# Changing a nanobody against the phosphocarrier protein HPr

The target is the phosphocarrier protein HPr from Eubacteriales.

Target sequence: METYKHLIISRDGLHARIAVYLAKICRDAESTVEVRNKERRANGKEVFSVMNLYANQGDELEFLVDGSDEEEILGQIAVFCGEYL

Starting nanobody, numbered sequentially along the chain: ELQLVESGGGLVQAGGSLTVSCAASGFTLGNLYMGWSRQAPGKERELVAAIIFFGILKYADTVKGRFTISRDNAKNTLYLQMNSLKPEDTAMYYCAKASVKHGKLYIYWGQGTQVTVSG

Modelled complex:
């Protein structure tokens, strides 16, 4: 299992379009993807689950990825976060 | 094991064309963020072209209109088509991917392929 933390700097936070993009990246993974915001947990592969994190500017997301492709998928997630969150 | 292998470099005259390739093994390119960077002697490595999320293409201003990045997922290979080559394009060309190890982001590079533009 590999983990990565990202502080959200985007003014609009993890809004619907970004949640769709993130879930699409995660759906390409063989690994399981969990995303946490404070006490909330999401399945990273499900758009609705990710939106229910209610993640806004200044929140810290934690990604927990477990599987054969965990390092590569989390690398993709980290770059995505840097570009859009 | 995970590998990125660049090939297709060589010597070409100014104004010519060349395609470099990056074969990936040990992982699937899929929709991953992939890019080409280059490093000329005595200079810093610079991003040349990238395929980012959902097929969006980005290019350095110095190569726009001359270079085209593409990928073939059936062959698990990233390409850079270089046209109208200039001597200042002379560099070692590297493909790159991102990985996270121990909670830190790393950029993994291949060995590189040398492109030399004469004239």
């Amino acid at each position: 299992m590999e983990t990565y933390k990202h502080l959200i700097i985007s003014r609009d936070g993890l809004h619907a379009r970004i949640a769709v993009y993130l879930a699409k990246i995660c759906r390409d993974a063989e690994s399981t993807v969990e995303v946490r915001n404070k006490e909330r947990r999401a399945n990273g592969k499900e758009v609705f689950s990710v939106m229910n994190l209610y993640a806004n500017q200044g929140d810290e997301l934690e990604f927990l990825v477990d599987g054969s492709d965990e390092e590569e998928i989390l690398g993709q997630i980290a770059v995505f976060c840097g570009e859009y969150l | 094991e995970l590998q990125l292998v660049e090939s297709g470099g060589g010597l070409v005259q100014a104004g010519g064309s060349l395609t470099v390739s990056c074969a990936a093994s040990g992982f699937t390119l899929g929709n991953l963020y992939m890019g080409w960077s280059r490093q000329a002697p005595g200079k810093e490595r610079e991003l040349v072209a990238a395929i980012i999320f959902f097929g969006i293409l980005k290019y350095a201003d110095t190569v726009k209109g001359r270079f085209t990045i593409s990928r073939d997922n059936a062959k698990n290979t990233l390409y850079l088509q270089m046209n109208s080559l200039k001597p200042e394009d002379t560099a070692m060309y590297y493909c790159a991917k991102a990985s996270v190890k121990h909670g830190k982001l790393y950029i993994y590079w291949g060995q590189g392929t040398q492109v030399t533009v004469s004239g």

All structures and binding outcomes here are computed predictions, not measurements.

1. Q: What does p.Val100Asp + p.Lys101Asn + p.Gly103Asn do in the nanobody's CDR3 loop? A: Predicted affinity falls sharply. Originally, binder Val100 rests against target Glu2, Tyr4 and Leu74 and shares a backbone hydrogen bond with Glu71. Binder Lys101 also touches that glutamate, while the backbone of Gly103 bonds to target Glu2. The mutant cannot be placed reliably. A charged aspartate plausibly suits valine's hydrophobic site poorly, though any of the changes could contribute.

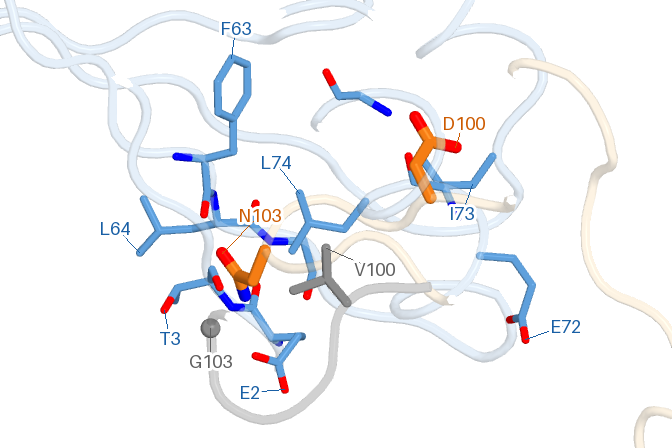
Changes p.Val100Asp + p.Gly103Asn, laid onto the earlier pose near target Glu2, Thr3 and Leu74, with old side chains gray, new ones orange and target residues blue. The close-ups each come from a single predicted structure, whose polar contacts are dashed; the text counts only contacts that most of the models share.

2. Q: How does p.Ile52Leu + p.Phe53Leu + p.Val100Ser + p.Lys101His fare? A: This is a far poorer predicted binder, with no dependable modelled complex. In the binder's CDR2, Ile52 only grazes the target, but Phe53 lies across target Ile25, Gln76, Val79, Phe80, Glu83 and Tyr84. Leucine may cover less of that helical surface, just as serine gives up Val100's nonpolar packing in CDR3.

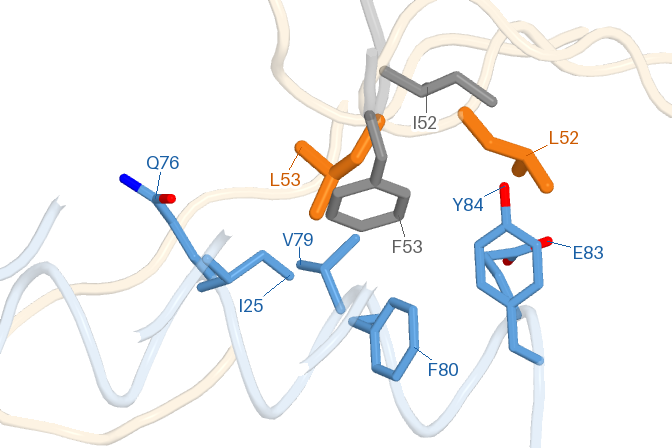
Changes p.Ile52Leu + p.Phe53Leu beside target Ile25, Phe80 and Tyr84.

3. Q: What follows from p.Tyr33Leu + p.Ala98Gln + p.Val100Ser? A: The mutant is expected to be a much weaker binder. In the starting design, CDR1's Tyr33 leans on target Val79, and CDR3's Ala98 sits against target Gly75. Glycine lets a partner approach a helix closely, so glutamine may be too bulky there. Binder Val100 is also lost again, and without a trustworthy structure the causes remain uncertain.

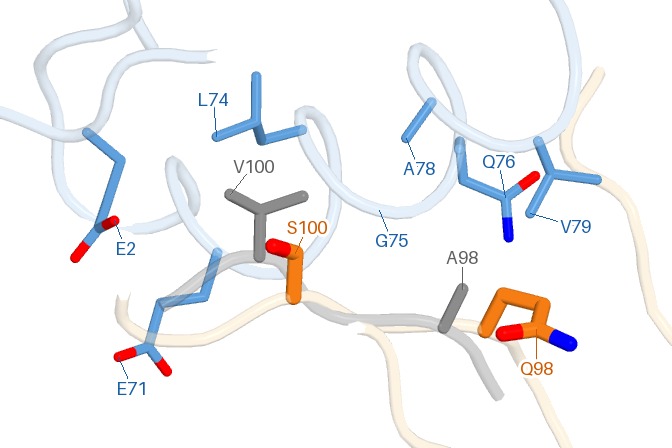
Changes p.Ala98Gln + p.Val100Ser near target Glu71, Leu74 and Gly75.

4. Q: What about p.Leu32Thr + p.Phe53Tyr + p.Ser99Ala, one change in each binding loop? A: Predicted affinity rises, making this the best design so far. Binder Tyr53 keeps a ring against target Ile25, Phe80 and Tyr84, adding a hydrogen bond to Glu83 and a backbone bond to Gln76. Binder residue 32 switches from target Gln76 to Glu72. Binder Ala99 settles against target Glu71, which serine only brushed. The tyrosine hydroxyl may help, but its effect is not isolated.

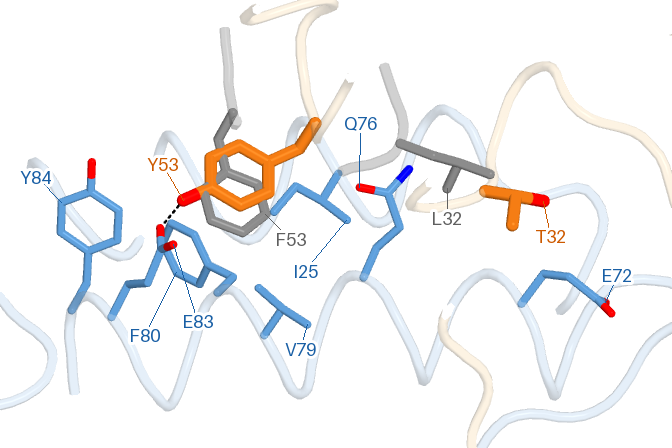
Changes p.Leu32Thr + p.Phe53Tyr with target Glu72, Gln76 and Glu83.

5. Q: How does p.Tyr53Phe + p.His102Lys compare? A: It is a poorer predicted binder. Binder Phe53 keeps the ring's packing but has no hydroxyl to bond with target Glu83. In CDR3, Lys102 preserves histidine's backbone bond to target Glu2. This suggests that the hydroxyl is useful, although the lysine may carry its own cost.

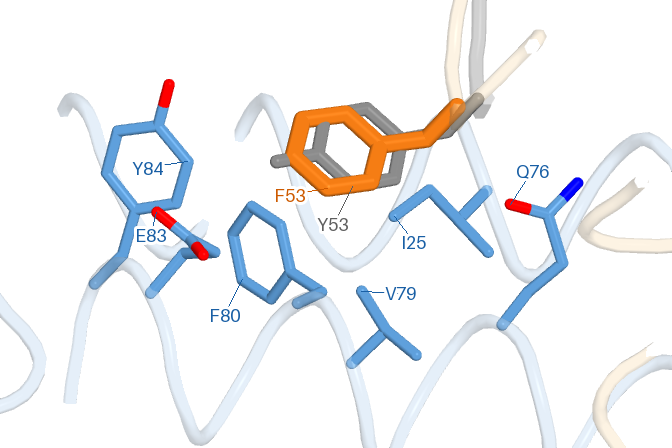
Change p.Tyr53Phe among target Ile25, Phe80, Glu83 and Tyr84.

6. Q: What is the effect of p.Phe27Gln + p.His102Asn + p.Gly103Tyr? A: It is predicted to destabilize the complex greatly. CDR1's Phe27 lies against target Glu72, which the glutamine scarcely reaches. Binder residues 102 and 103 keep their backbone bonds to target Glu2, and the new tyrosine touches target Thr3. Losing the phenyl ring or glycine's backbone freedom may outweigh that added contact.

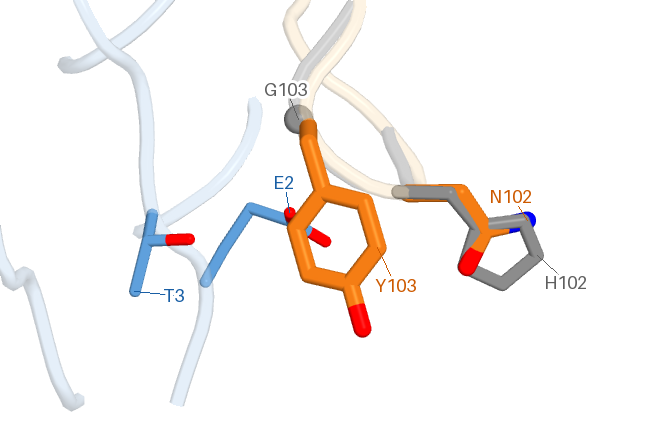
Changes p.His102Asn + p.Gly103Tyr beside target Glu2 and Thr3.

7. Q: Where does p.Asn31Arg + p.Tyr53Phe + p.His102Arg lead? A: Predicted affinity falls. In CDR1, Asn31 hydrogen-bonds to target Asp69 and touches Ile73, whereas arginine forms salt bridges with target Glu30 and Asp69. Meanwhile, binder residue 53 loses its bond to target Glu83, and Arg102 keeps the existing backbone bond. Salt bridges on a surface compete with water, so they may give too little to offset the other changes.

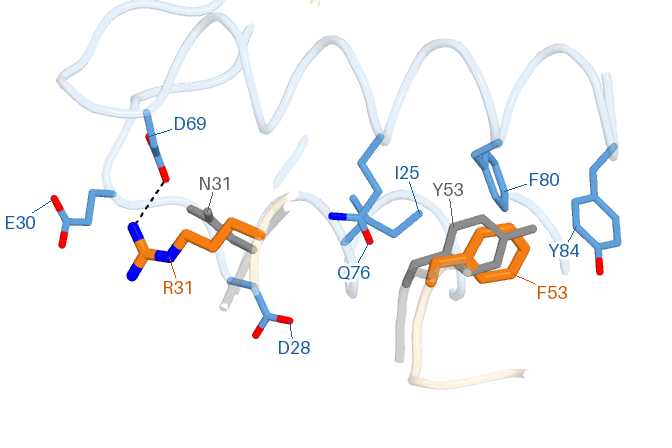
Changes p.Asn31Arg + p.Tyr53Phe with target Glu30, Asp69 and Phe80.

8. Q: What does p.Ile52Asn + p.Phe54Leu do in CDR2? A: The mutant is a better predicted binder and becomes the best design so far. Binder Leu54 retains target Lys24 and Ile25 but gives up Tyr21, while binder residue 52 stays at the fringe. Binder Ala98 regains contact with target Gly75, yet Tyr53 loses its bonds to target Gln76 and Glu83 and its contact with Phe80. These contacts do not explain the gain.

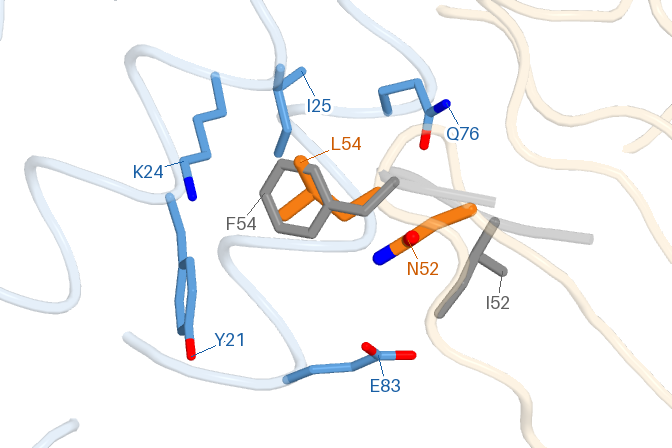
Changes p.Ile52Asn + p.Phe54Leu near target Tyr21, Lys24 and Ile25.

9. Q: How does p.Thr32Ser + p.Leu57Thr + p.Lys101Arg + p.His102Arg turn out? A: A weaker binder is expected. Binder Arg101 adds a salt bridge to target Glu71, Ser32 and Arg102 keep their predecessors' contacts, and CDR2's residue 57 has no lasting partner. Elsewhere, binder Leu54 leaves target Ile25 and binder Val100 leaves target Glu2. That lost packing may matter more than the new charge pair.

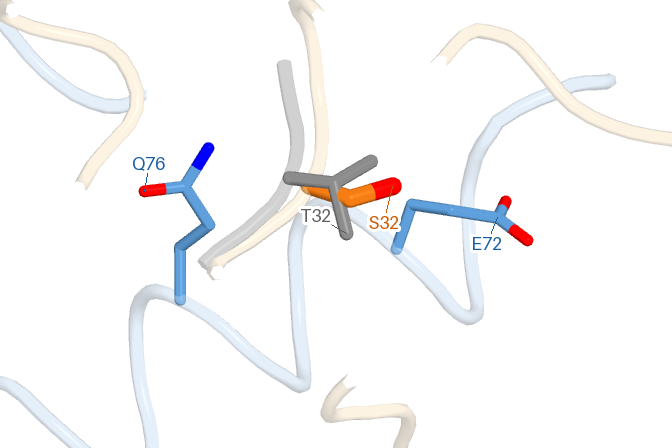
Change p.Thr32Ser beside target Glu72 and Gln76.

10. Q: What comes of p.Asn31Lys + p.Leu54Phe + p.Leu57Thr + p.His102Gly? A: The set is predicted to stabilize the complex and carries forward as the best design so far. Binder Lys31 trades asparagine's bond to target Asp69 for one to the backbone of Asp28, while its own backbone bonds to target Gln76. Binder Phe54 reaches target Tyr21 and Phe80 as well as Lys24 and Ile25. Binder Gly102 still bonds to target Glu2, and Thr57 stays off the interface. Positions 31 and 54 are plausible contributors, but neither is tested alone.

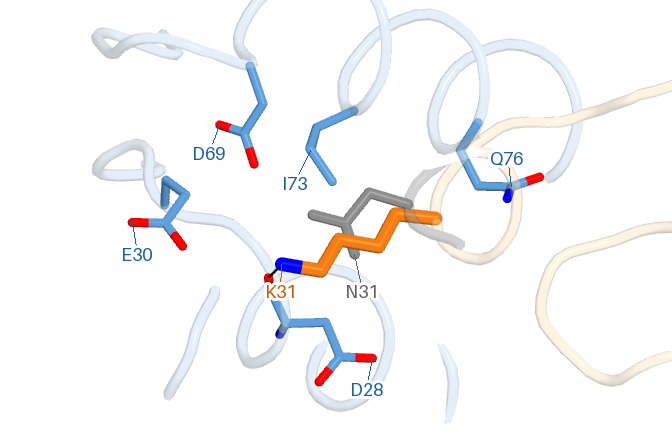
Change p.Asn31Lys with target Asp28, Asp69 and Gln76.

11. Q: What happens with p.Thr32Asp + p.Tyr53Asn + p.Gly102Tyr? A: Predicted affinity drops steeply. Binder Asp32 puts a negative charge next to target Glu72, where neutral threonine sat. Binder Tyr53 by now lies against target Lys24, Ile25, Asp28 and Gln76, hydrogen-bonding to Asp28. Asparagine keeps that bond but covers less surface. Binder Tyr102 retains its backbone bond, so repulsion and reduced packing are the likelier costs.

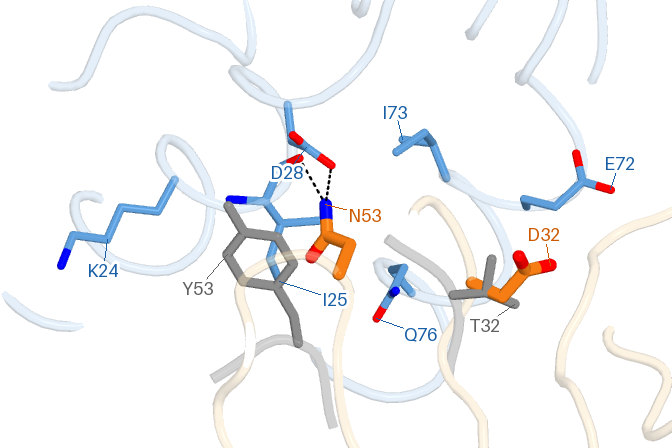
Changes p.Thr32Asp + p.Tyr53Asn near target Ile25, Asp28 and Glu72.

12. Q: How does the design respond to p.Thr28Ser + p.Leu29Val + p.Gly30Ser + p.Tyr106Arg? A: Predicted affinity is about the same, and the changes are not kept. None of the original residues, in CDR1 or CDR3, holds a lasting contact. Of the replacements, only Ser30 brushes the target, at Gln76. These binder positions probably tolerate the changes because they are peripheral.

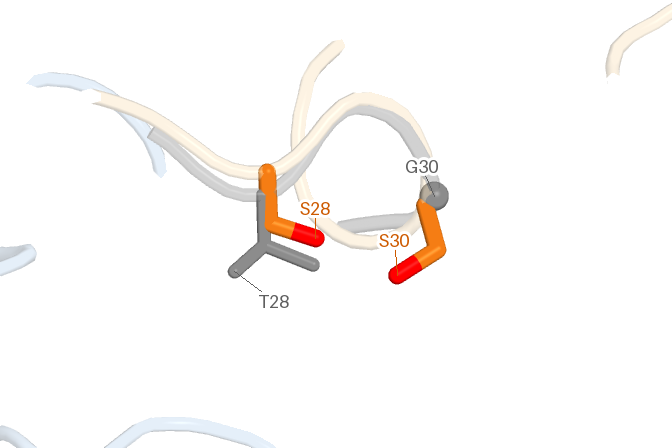
Changes p.Thr28Ser + p.Gly30Ser, with no target residue near enough to draw.

13. Q: What does p.Tyr33Thr + p.Tyr53Arg + p.Gly103Asp bring? A: The result is a much poorer predicted binder, with no convincing placement on HPr. In the best design so far, Tyr33 rests on target Gln76 and Val79 and hydrogen-bonds to Glu83. Both binder tyrosines thus combine packing with a polar bond, which their replacements may fail to reproduce. Binder Asp103 could also repel target Glu2.

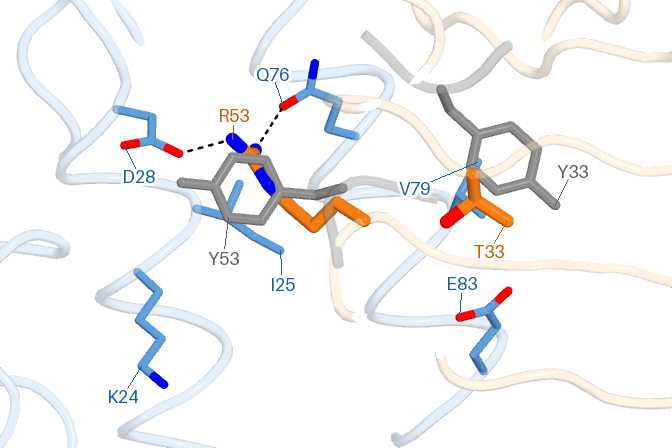
Changes p.Tyr33Thr + p.Tyr53Arg with target Asp28, Val79 and Glu83.

14. Q: And p.Tyr33Leu + p.Ala99His + p.Val100His + p.Gly102Asn? A: These changes are predicted to destabilize the complex severely. Binder His100 lies on target Gly75 and Ala78, abandoning valine's hold on Tyr4, Leu74 and the Glu71 backbone. Binder residues 99 and 102 lose their contacts, and Leu33 touches target Glu83 without hydrogen-bonding to it. The larger histidines seem to push CDR3 out of its seat.

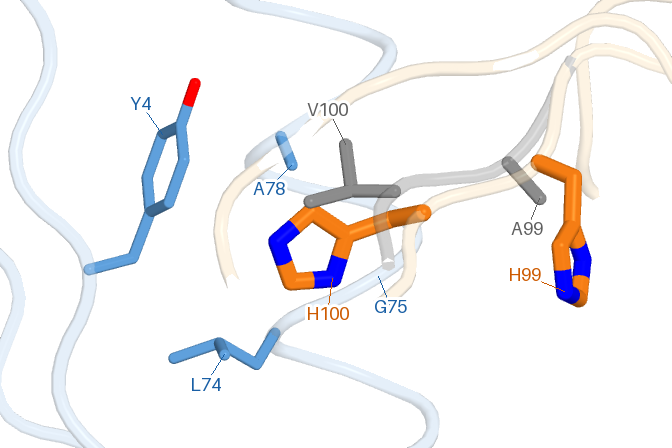
Changes p.Ala99His + p.Val100His near target Tyr4, Leu74, Gly75 and Ala78, with the old binder laid onto the new pose.

15. Q: How does p.Lys31Arg + p.Asn52Ile + p.Tyr53Phe + p.Lys104Val perform? A: It is expected to bind far more weakly. Binder Arg31 again forms salt bridges with target Glu30 and Asp69. However, binder Phe53 lacks the bond to target Asp28 and shifts toward Phe80 and Tyr84, while binder Tyr33 loses its bond to target Glu83. Binder residues 52 and 104 make little or no contact either way. The lost tyrosine bonds may explain the decline.

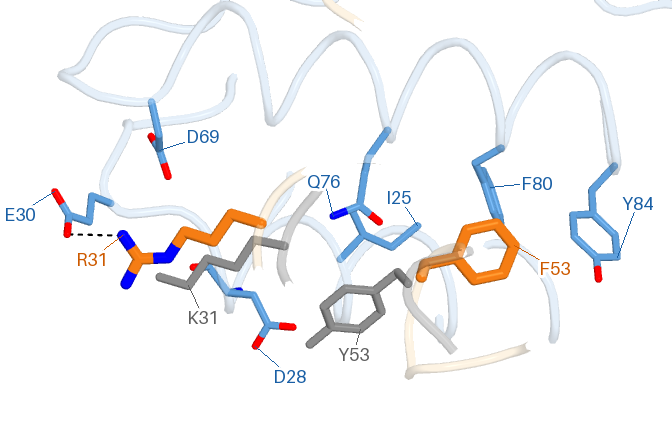
Changes p.Lys31Arg + p.Tyr53Phe among target Asp28, Glu30, Asp69 and Phe80.

16. Q: What results from p.Thr32Ser + p.Tyr53Pro + p.Phe54Val + p.Leu105Ile? A: There is a large fall in predicted affinity. Binder Pro53 contacts only target Gln76, Val54 skims target Asp28, and Ser32 hardly meets target Glu72. In CDR3, Ile105 keeps target Ala78 and adds Tyr4. That probably cannot compensate for stripping the CDR2 rings from the patch around target Ile25.

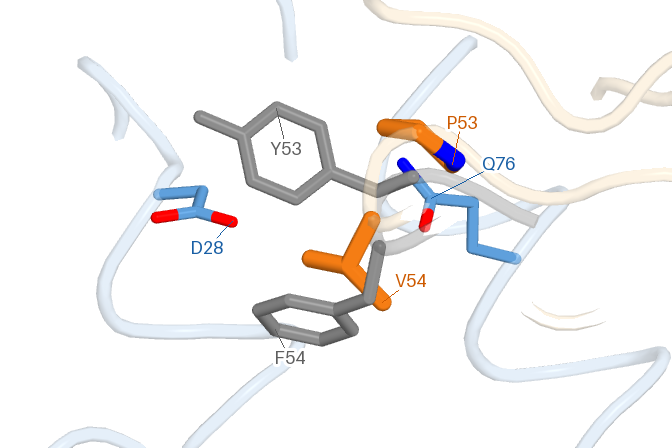
Changes p.Tyr53Pro + p.Phe54Val near target Asp28 and Gln76, with the old binder laid onto the new pose.

17. Q: What about p.Thr32Pro + p.Tyr33Trp + p.Val100Leu? A: This mutant is a far poorer predicted binder. Binder Leu100 still touches target Leu74 but loses Tyr4 and the backbone bond to Glu71, suggesting that shape matters here as well as hydrophobicity. Binder Trp33 keeps target Val79 without bonding to Glu83, and Pro32 leaves target Glu72, so CDR1 may share the blame.

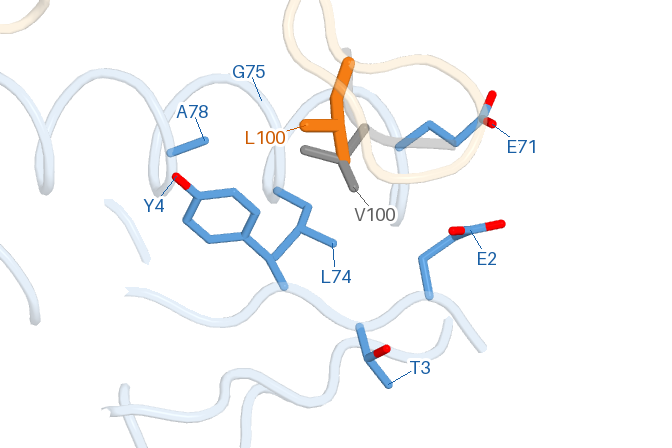
Change p.Val100Leu beside target Tyr4, Glu71, Leu74 and Gly75.

18. Q: What does p.Ala99Val + p.Val100Ala + p.Gly103Ala do in CDR3? A: Predicted affinity falls a long way. Binder Val99 loses target Glu71, Ala100 retains only target Leu74, and Ala103 lacks glycine's backbone bond to target Glu2. Each change is chemically modest, so their joint effect suggests a closely fitted loop with little room to redistribute bulk.

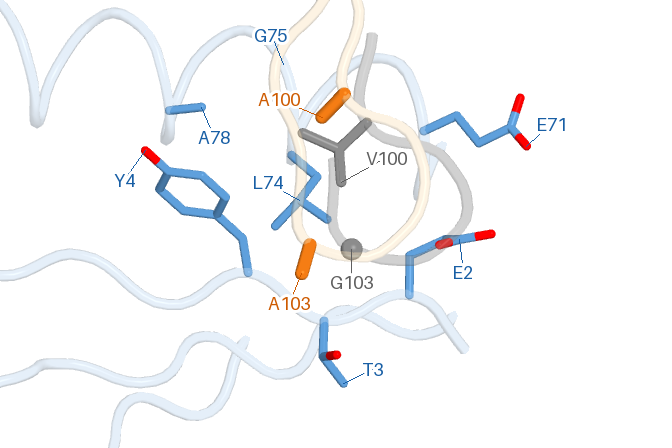
Changes p.Val100Ala + p.Gly103Ala with target Glu2, Tyr4 and Leu74.

19. Q: How does p.Lys31Asn + p.Asn52Ile + p.Tyr53Phe + p.Ala99Gly compare? A: A much weaker binder is expected. Binder Asn31 turns from target Asp28 to Asp69 and Ile73, and binder Phe53 also lets go of Asp28. Binder Gly99 only grazes target Glu71 and Gly75, Ile52 remains marginal, and Tyr33 loses its bond to target Glu83. Weakening the polar links to target Asp28 and Glu83 is a plausible cause.

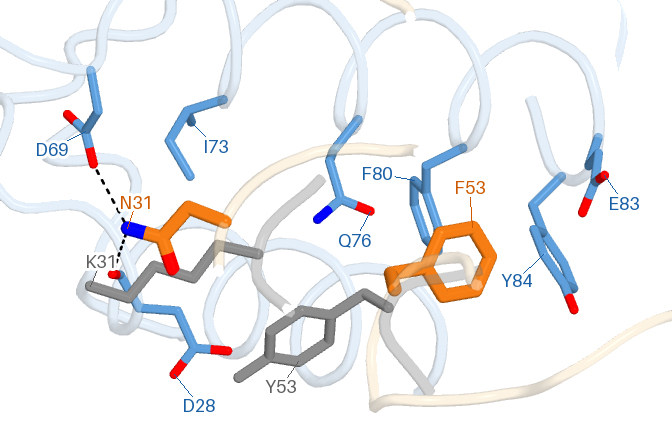
Changes p.Lys31Asn + p.Tyr53Phe near target Asp28, Asp69, Ile73 and Phe80.

The best design overall is mutant 10, a far better predicted binder than the start, with a confidently modelled interface. It carries p.Asn31Lys + p.Leu32Thr + p.Ile52Asn + p.Phe53Tyr + p.Leu57Thr + p.Ser99Ala + p.His102Gly, accumulated through mutants 4, 8 and 10.

Final sequence: ELQLVESGGGLVQAGGSLTVSCAASGFTLGKTYMGWSRQAPGKERELVAAINYFGITKYADTVKGRFTISRDNAKNTLYLQMNSLKPEDTAMYYCAKAAVKGGKLYIYWGQGTQVTVSG

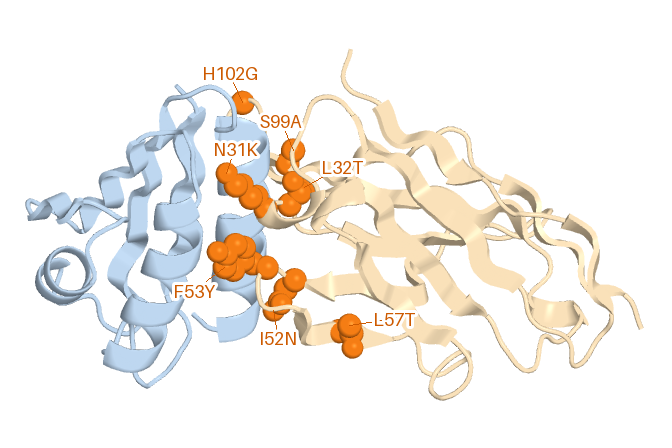
The whole final complex, with the target pale blue, the binder pale orange and side chains that differ from the start as orange spheres.

What does HPr want from a binder? Because the changes come in groups, preferences at single positions are inferences. Along the target's helices, the predictions favor rings that both pack and hydrogen-bond: binder Tyr53 at target Ile25 and Asp28, and binder Tyr33 at target Val79 and Glu83. Binder position 54 suits a sizeable hydrophobic residue, with phenylalanine and leucine each appearing in an improved design. Binder Lys31 engages target Asp28, while Phe27, neutral Thr32 and Lys97 meet target Glu72. Binder Lys58 pairs with target Glu83.

In CDR3, the predictions favor small alanines at 98 and 99, and valine at 100 against target Tyr4 and Leu74. Every mutant replacing that valine is a far poorer predicted binder. Binder glycines 102 and 103 hold target Glu2 through the backbone and need no side chain to do so.

The predictions argue against removing the tyrosine hydroxyls, shrinking both CDR2 rings, crowding CDR3 or placing acidic residues beside the target's glutamates. Although this surface is rich in acidic residues, they also do not favor adding arginine salt bridges at the expense of packing and hydrogen bonds.